# Tuning a minibinder against an Actinomyces DUF3558 protein

The target was a DUF3558 domain-containing protein from Actinomyces.

Target sequence: MVAAVAVSGAAWWFSRRGPEEPEVPATVCNGLSTAEIEQVVGRRVESENLGRTSSFKYNPDLSCTLAFDRFAFVRIGYINAPWFWSLADTSVREDRLKTDFTSYGWSVEEIELGLDGRSYVTVDPDRNAGDTAYGVWYSESGRTLWVAVFKDDPTVSTDEIKRTTIALLDHLADVVPPIYPMTTDEPSAPAS

Starting minibinder: MTLEQNIKILKKFAFFVTYMFQLQLEAKKKSGSPDYDPVQNTKDFLEDLISQMGFMIREFEKQ

Modelled complex:
Amino acid sequence: MVAAVAVSGAAWWFSRRGPEEPEVPATVCNGLSTAEIEQVVGRRVESENLGRTSSFKYNPDLSCTLAFDRFAFVRIGYINAPWFWSLADTSVREDRLKTDFTSYGWSVEEIELGLDGRSYVTVDPDRNAGDTAYGVWYSESGRTLWVAVFKDDPTVSTDEIKRTTIALLDHLADVVPPIYPMTTDEPSAPAS
Amino acid sequence: MTLEQNIKILKKFAFFVTYMFQLQLEAKKKSGSPDYDPVQNTKDFLEDLISQMGFMIREFEKQ
Repeated sequence: MVAAVAVSGAAWWFSRRGPEEPEVPATVCNGLSTAEIEQVVGRRVESENLGRTSSFKYNPDLSCTLAFDRFAFVRIGYINAPWFWSLADTSVREDRLKTDFTSYGWSVEEIELGLDGRSYVTVDPDRNAGDTAYGVWYSESGRTLWVAVFKDDPTVSTDEIKRTTIALLDHLADVVPPIYPMTTDEPSAPAS
Repeated sequence: MTLEQNIKILKKFAFFVTYMFQLQLEAKKKSGSPDYDPVQNTKDFLEDLISQMGFMIREFEKQ
């Protein structure tokens, strides 16, 4: 009886764990809808790595990497810090991004998303795939949203990866900020 | 996906997140942020970078 129960239990456990049984949760990246992200990207999410980007005590940041089917990754970063709202802070603003990325030979294009602040998309000019694009939104509140799309599919055009990156940035700008409300203990913005 | 393509993706990923971290750290320094602690900030960044790259390597191995 004991041996038969042990064998039966092991058989049940292995048959329950059939191949590729783990399902991706309905939410990823600390609360983002998996299905909505899949609709924007056009691929299934296979796994996530939710991390911490720094020891920032006043402003918890989002750091999340998603793996998709067919060898694609998305990196999402959100900086929820009033000290980044400075429109004169060139370290995170358009002029620094344009100067640096242009010096690497990458395109930089300002995009209109109907958001406050400024938004940009940049594409790595690698002709083999156009396999990396970066989107950034610098909000007027000092929050910064970054998204990067890494695809290893030479059939995906540069225009397609750019459109996917812009659409993803637009979607994330609606759904990420509510997860990271500003704290009441943050230092005040410099007087305007 | 080839080994060469996997290495290329890892290099682009590491470059991008390092660029973002360097800009973020400089902004915190210039703005006088109370979160500016470059030794601890860099340690946390490197641990996160290693974790994210390890994740990507494990995903490559599933192919």

Every structure and outcome here came from a computational prediction rather than an assay.

## Helix 2 and the target's strands

Trial 1 made F55->V in helix 2 of the binder and ranked worse than the starting design. The phenylalanine had spread across target S47, E48, N49, T65, A67 and F73, whereas valine reached only N49. A short, branched side chain probably could not cover this broad strand surface. The starting design remained the current lead.

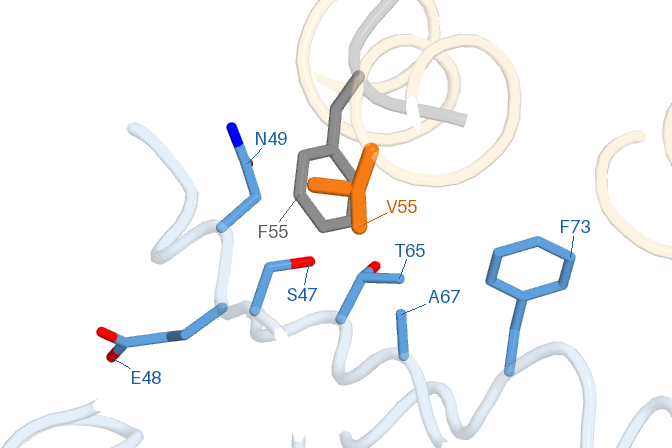
F55->V beside target S47, E48, N49, T65, A67 and F73, with the old side chain gray, the new one orange and target residues blue. The close-ups each come from a single predicted structure, whose polar contacts are dashed; the text goes by what most predictions agree on, which may be fewer bonds.

## Helix 1 and the turn into helix 2

Trial 2 paired L23->Q in helix 1 with Q40->E in helix 2, and the design ranked better. Binder position 23 moved from target R96 to W146, while position 40 only grazed target S55 before and after. Binder A27, K28 and S31 also picked up contacts with target W85, N80 and P82, respectively. The end of helix 1 may have settled more closely, but neither mutation could be credited alone. Both were carried forward.

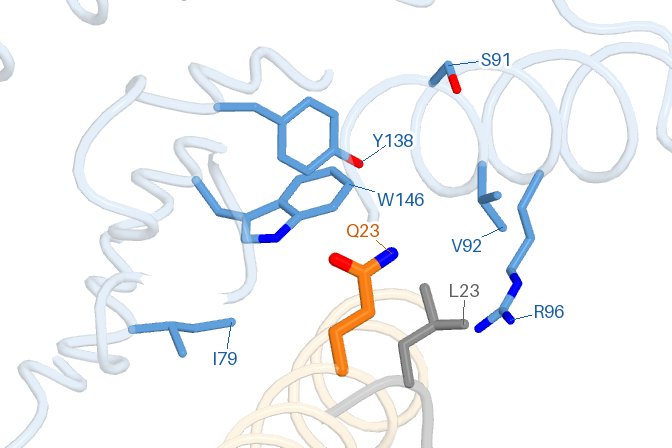
L23->Q with target I79, R96, Y138 and W146.

Trial 3, D35->T in the binder's connecting loop, ranked about level with the current lead and was not kept. Aspartate had hydrogen-bonded to the backbone of target K57, Y58 and N59, while threonine merely rested against Y58. Those bonds may have been worth little because water can readily replace them on a loop.

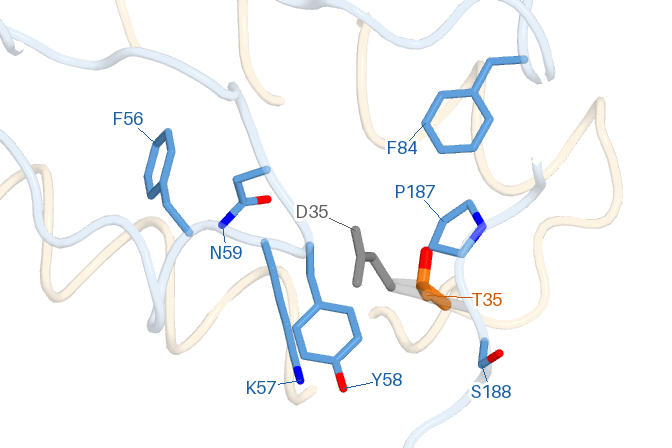
D35->T near target F56, K57, Y58 and N59.

Trial 4 placed V17->E in helix 1, and predicted affinity increased. Valine had simply lain against target R75. Glutamate kept that contact, formed a salt bridge with the arginine and hydrogen-bonded to target W146. A carboxylate suits both a positive guanidinium and an indole NH, which plausibly explained the gain. The binder also shifted, bringing its F16 against target F101 and V136, so the benefit may not have been purely local. This design became the current lead.

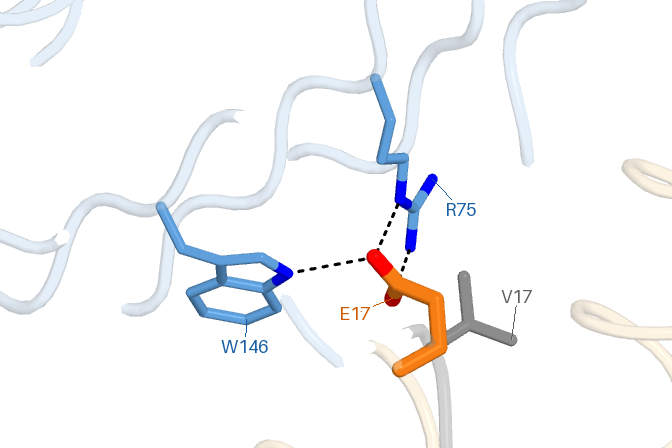
V17->E with target R75 and W146.

## Charged and polar positions on both helices

In trial 5, E47->K in helix 2 left predicted affinity essentially unchanged. The glutamate's salt bridge with target R52 disappeared, and lysine found no lasting partner. Either that bridge contributed little, or new contacts, including those of binder F45 and D48 with target Y58, made up for it. The current lead kept E47.

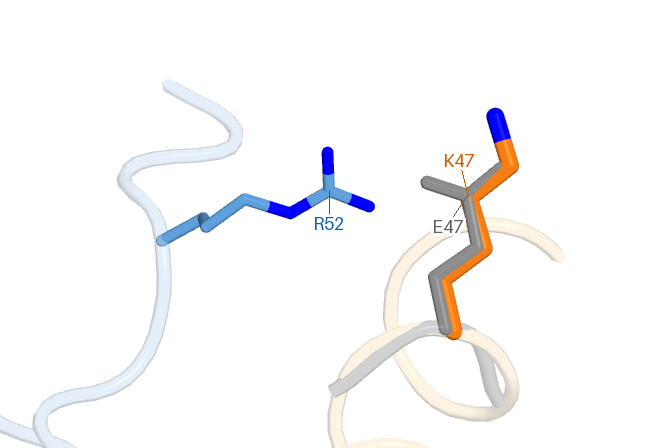
E47->K beside target R52.

Trial 6 combined Q5->K and S31->N, at opposite ends of helix 1, and ranked about the same as the current lead. Lysine turned a glancing contact with target D152 into a salt bridge. Asparagine hydrogen-bonded to target S86, where serine had only brushed W83 and P187. Polar pairs at the edge of an interface may do little more than repay the cost of shedding water. Neither mutation was kept.

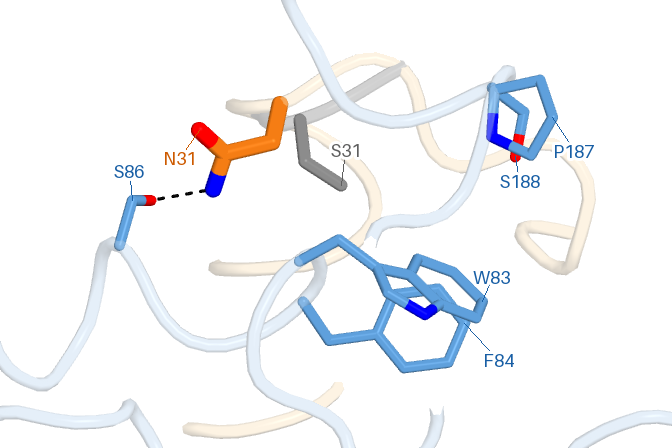
S31->N among target W83, F84, S86 and P187.

Trial 7 made E17->D and Q23->L in helix 1, a pair neither favored nor disfavored by the calculation. The shorter aspartate preserved the salt bridge with target R75 but lost the hydrogen bond to W146. The restored leucine leaned on target R96 and L97, giving up the hydrogen bond that glutamine by then made to Y138. This suggested that charge was the main need at binder position 17 and that glutamine at 23 was dispensable, although opposing effects could have cancelled. E17 and Q23 stayed.

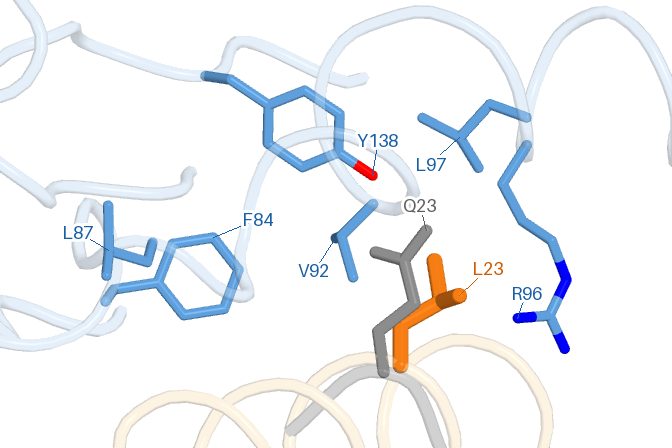
Q23->L with target R96, L97 and Y138.

## The end of helix 1 and the start of helix 2

Trial 8 tested S31->N by itself, and the ranking hardly moved. The hydrogen bond to target S86 formed again in place of serine's faint contacts, with no evident benefit. Read alongside trial 6, this implied that Q5->K had also been close to neutral. Serine was retained.

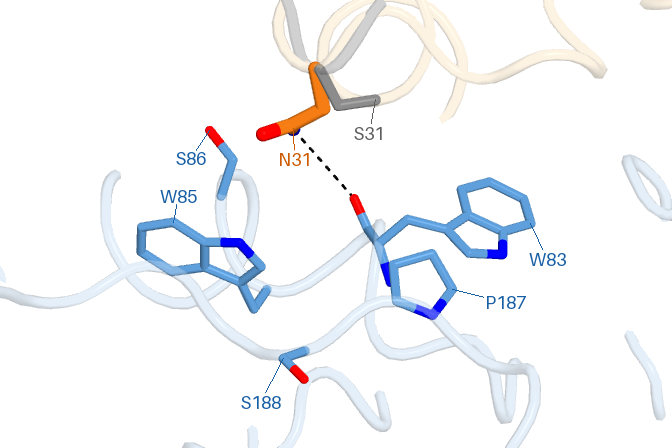
S31->N near target W83, W85, S86 and P187.

With A27->V in helix 1, trial 9 ranked level with the current lead. Alanine had scarcely reached target F84, and the larger valine met R93 instead. Any gain from that contact may have been offset by valine's poorer fit to a helical backbone. The mutation was dropped.

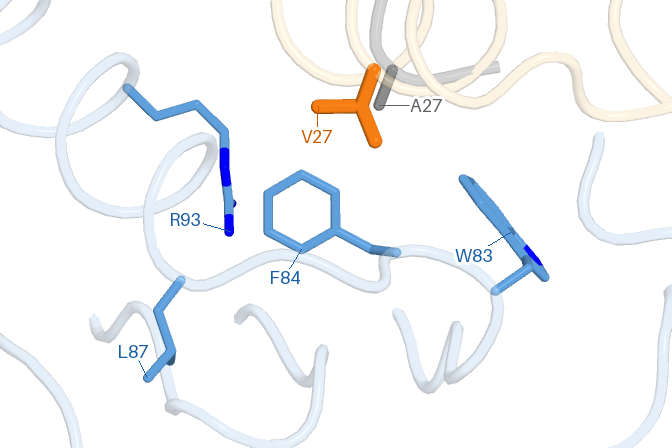
A27->V with target W83, F84, L87 and R93.

Trial 10 introduced D44->P in helix 2, and predicted affinity held steady. A salt bridge with target R52 gave way to a nonpolar contact with Y58. Proline usually strains a helix, and the contacts did not clearly explain its tolerance here. As in trial 5, a bridge to target R52 appeared expendable. The current lead kept D44.

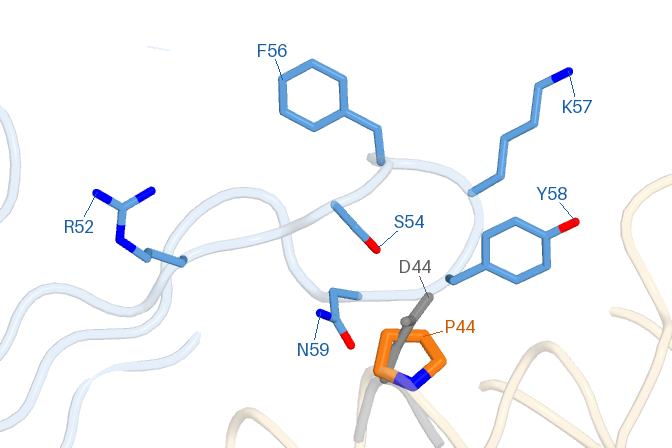
D44->P beside target R52, F56, K57 and Y58.

## The aromatic core under helix 1

Trial 11, F16->Y in the middle of helix 1, ranked neither higher nor lower and was not adopted. The ring stayed among target F101, Y134, W146 and A148, lost V136, and gained a hydrogen bond to the backbone of G135. Meanwhile, binder K12 lost its hydrogen bonds to target G130 and Y134. The pocket seemed to accept either ring, with the hydroxyl bringing no net advantage.

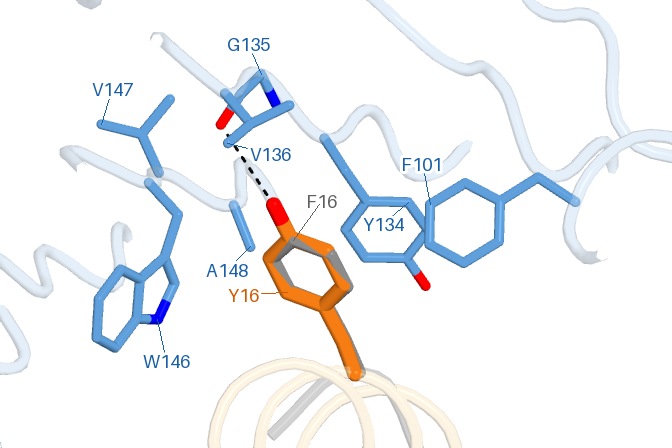
F16->Y among target F101, Y134, G135, V136, W146 and A148.

## Around the binder's connecting loop

Trial 12 put N41->F early in helix 2, and the calculation showed no preference. Asparagine had only skimmed target K57, whereas phenylalanine lay against both K57 and Y58. This target loop may have been too exposed or mobile to reward extra nonpolar surface. N41 remained in the binder.

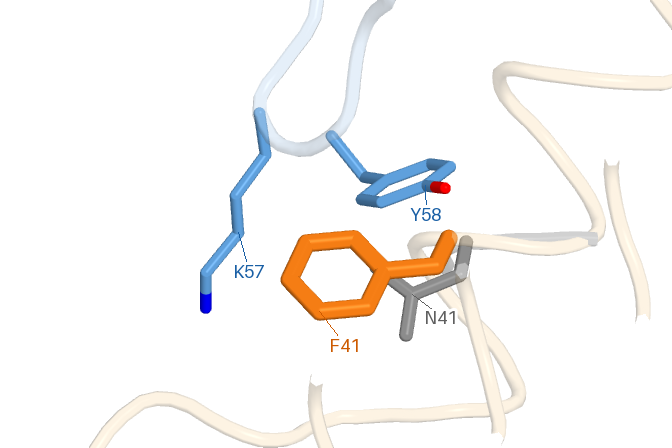
N41->F with target K57 and Y58.

The loop mutation G32->K in trial 13 ranked about the same as the current lead. Neither glycine nor lysine held a consistent contact with the target, so the added charge probably faced solvent. It was not carried forward.

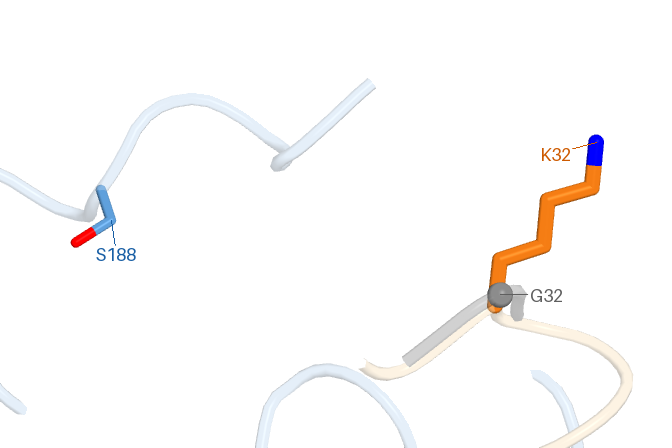
G32->K with target S188.

Trial 14 joined K8->L in helix 1 to D35->R in the loop, with no appreciable change in predicted affinity. Leucine gave up lysine's contact with target A129 and only grazed D126. Arginine reached target F56 and W83 and formed a salt bridge with E186, where aspartate had by then just brushed K57. A loss and a gain might have balanced, or both positions might have mattered little. Neither mutation was kept.

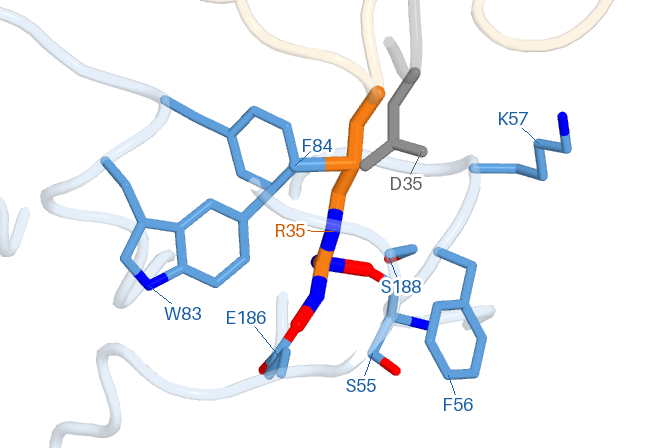
D35->R near target F56, K57, W83 and E186.

## Helix 1 against the target's helices

After Y19->M in helix 1, trial 15 ranked on a par with the current lead. Methionine stayed against target D100 and F101 but lost tyrosine's contact with L97 and its hydrogen bond to D100. Filling this space with a sizeable, largely nonpolar side chain seemed to matter more than the hydroxyl. Tyrosine was retained.

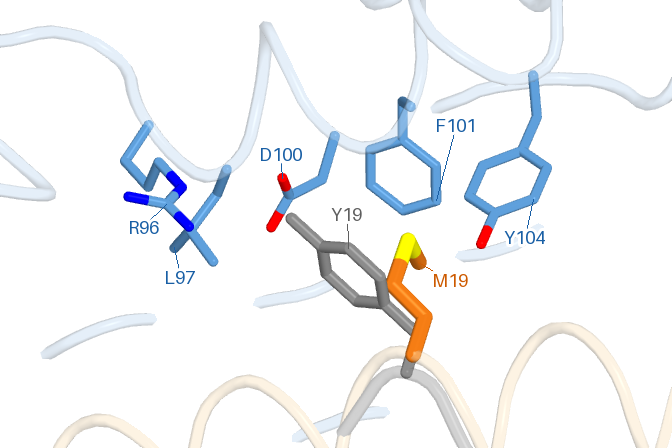
Y19->M with target L97, D100 and F101.

Trial 16 combined Y19->P in helix 1 with Q63->F at the binder's C terminus and was disfavored by the calculation. Proline lost target L97 and F101 and hardly reached D100, while position 63 rested on target F71 with either side chain. Binder F16 also slid from target V136 and W146 toward W106, T132 and F150. Proline was the likelier cause, since it removes bulk and a backbone NH one turn from F16, but it was not tested alone. Both mutations were discarded.

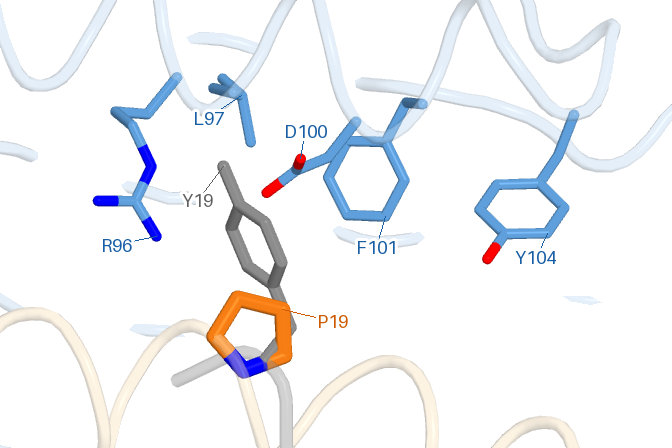
Y19->P beside target L97, D100, F101 and Y104.

Trial 17 made S31->I at the end of helix 1 and left the ranking much as it was. Isoleucine settled against target W83, which serine had barely reached, but it was not kept. With neither a polar nor a nonpolar replacement helping, this position appeared to contribute little.

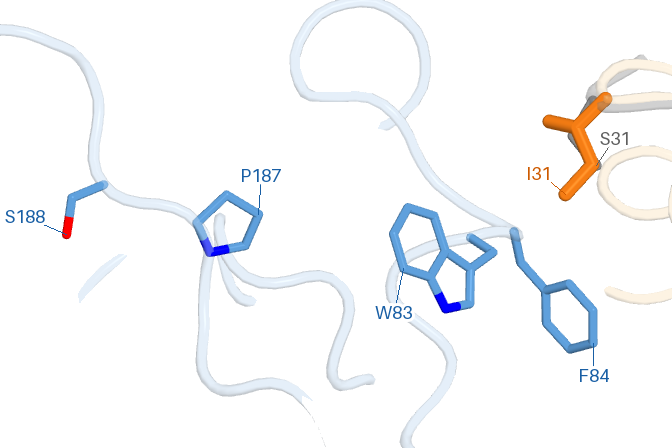
S31->I near target W83, F84 and P187.

## The whole interface

The best design was the one from trial 4, carrying V17->E, L23->Q and Q40->E. It ranked far higher than the starting design, and its interface was predicted with confidence.

Final sequence: MTLEQNIKILKKFAFFETYMFQQQLEAKKKSGSPDYDPVENTKDFLEDLISQMGFMIREFEKQ

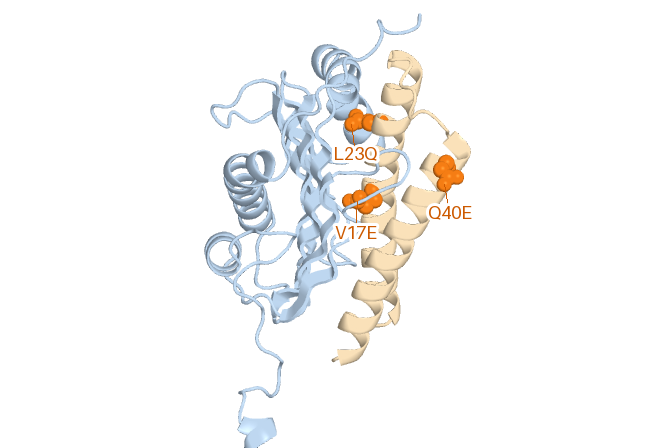
The final complex, with the target pale blue, the binder pale orange and the side chains changed by V17->E, L23->Q and Q40->E as orange spheres.

On binder helix 1, the predictions favored an acidic residue at position 17 facing target R75, the only gain traced to a single mutation. Around it, they accepted an aromatic ring at 16, in the pocket of target F101, Y134 and W146, and a bulky tyrosine or methionine at 19. Binder I9, F13, F15 and M20 extended this nonpolar face, and K12 paired with target D124, though none of these was varied. Binder Q23 and E40 were favored together, with their separate roles unresolved.

On helix 2, the predictions favored the broad phenylalanine at position 55 over the target's strands, next to the untested hydrogen bonds of binder D48, S51 and Q52. They argued against shrinking position 55 to valine and, less certainly, against proline at 19. Extra salt bridges, hydrogen bonds or bulk around the binder's connecting loop brought no predicted gain in affinity.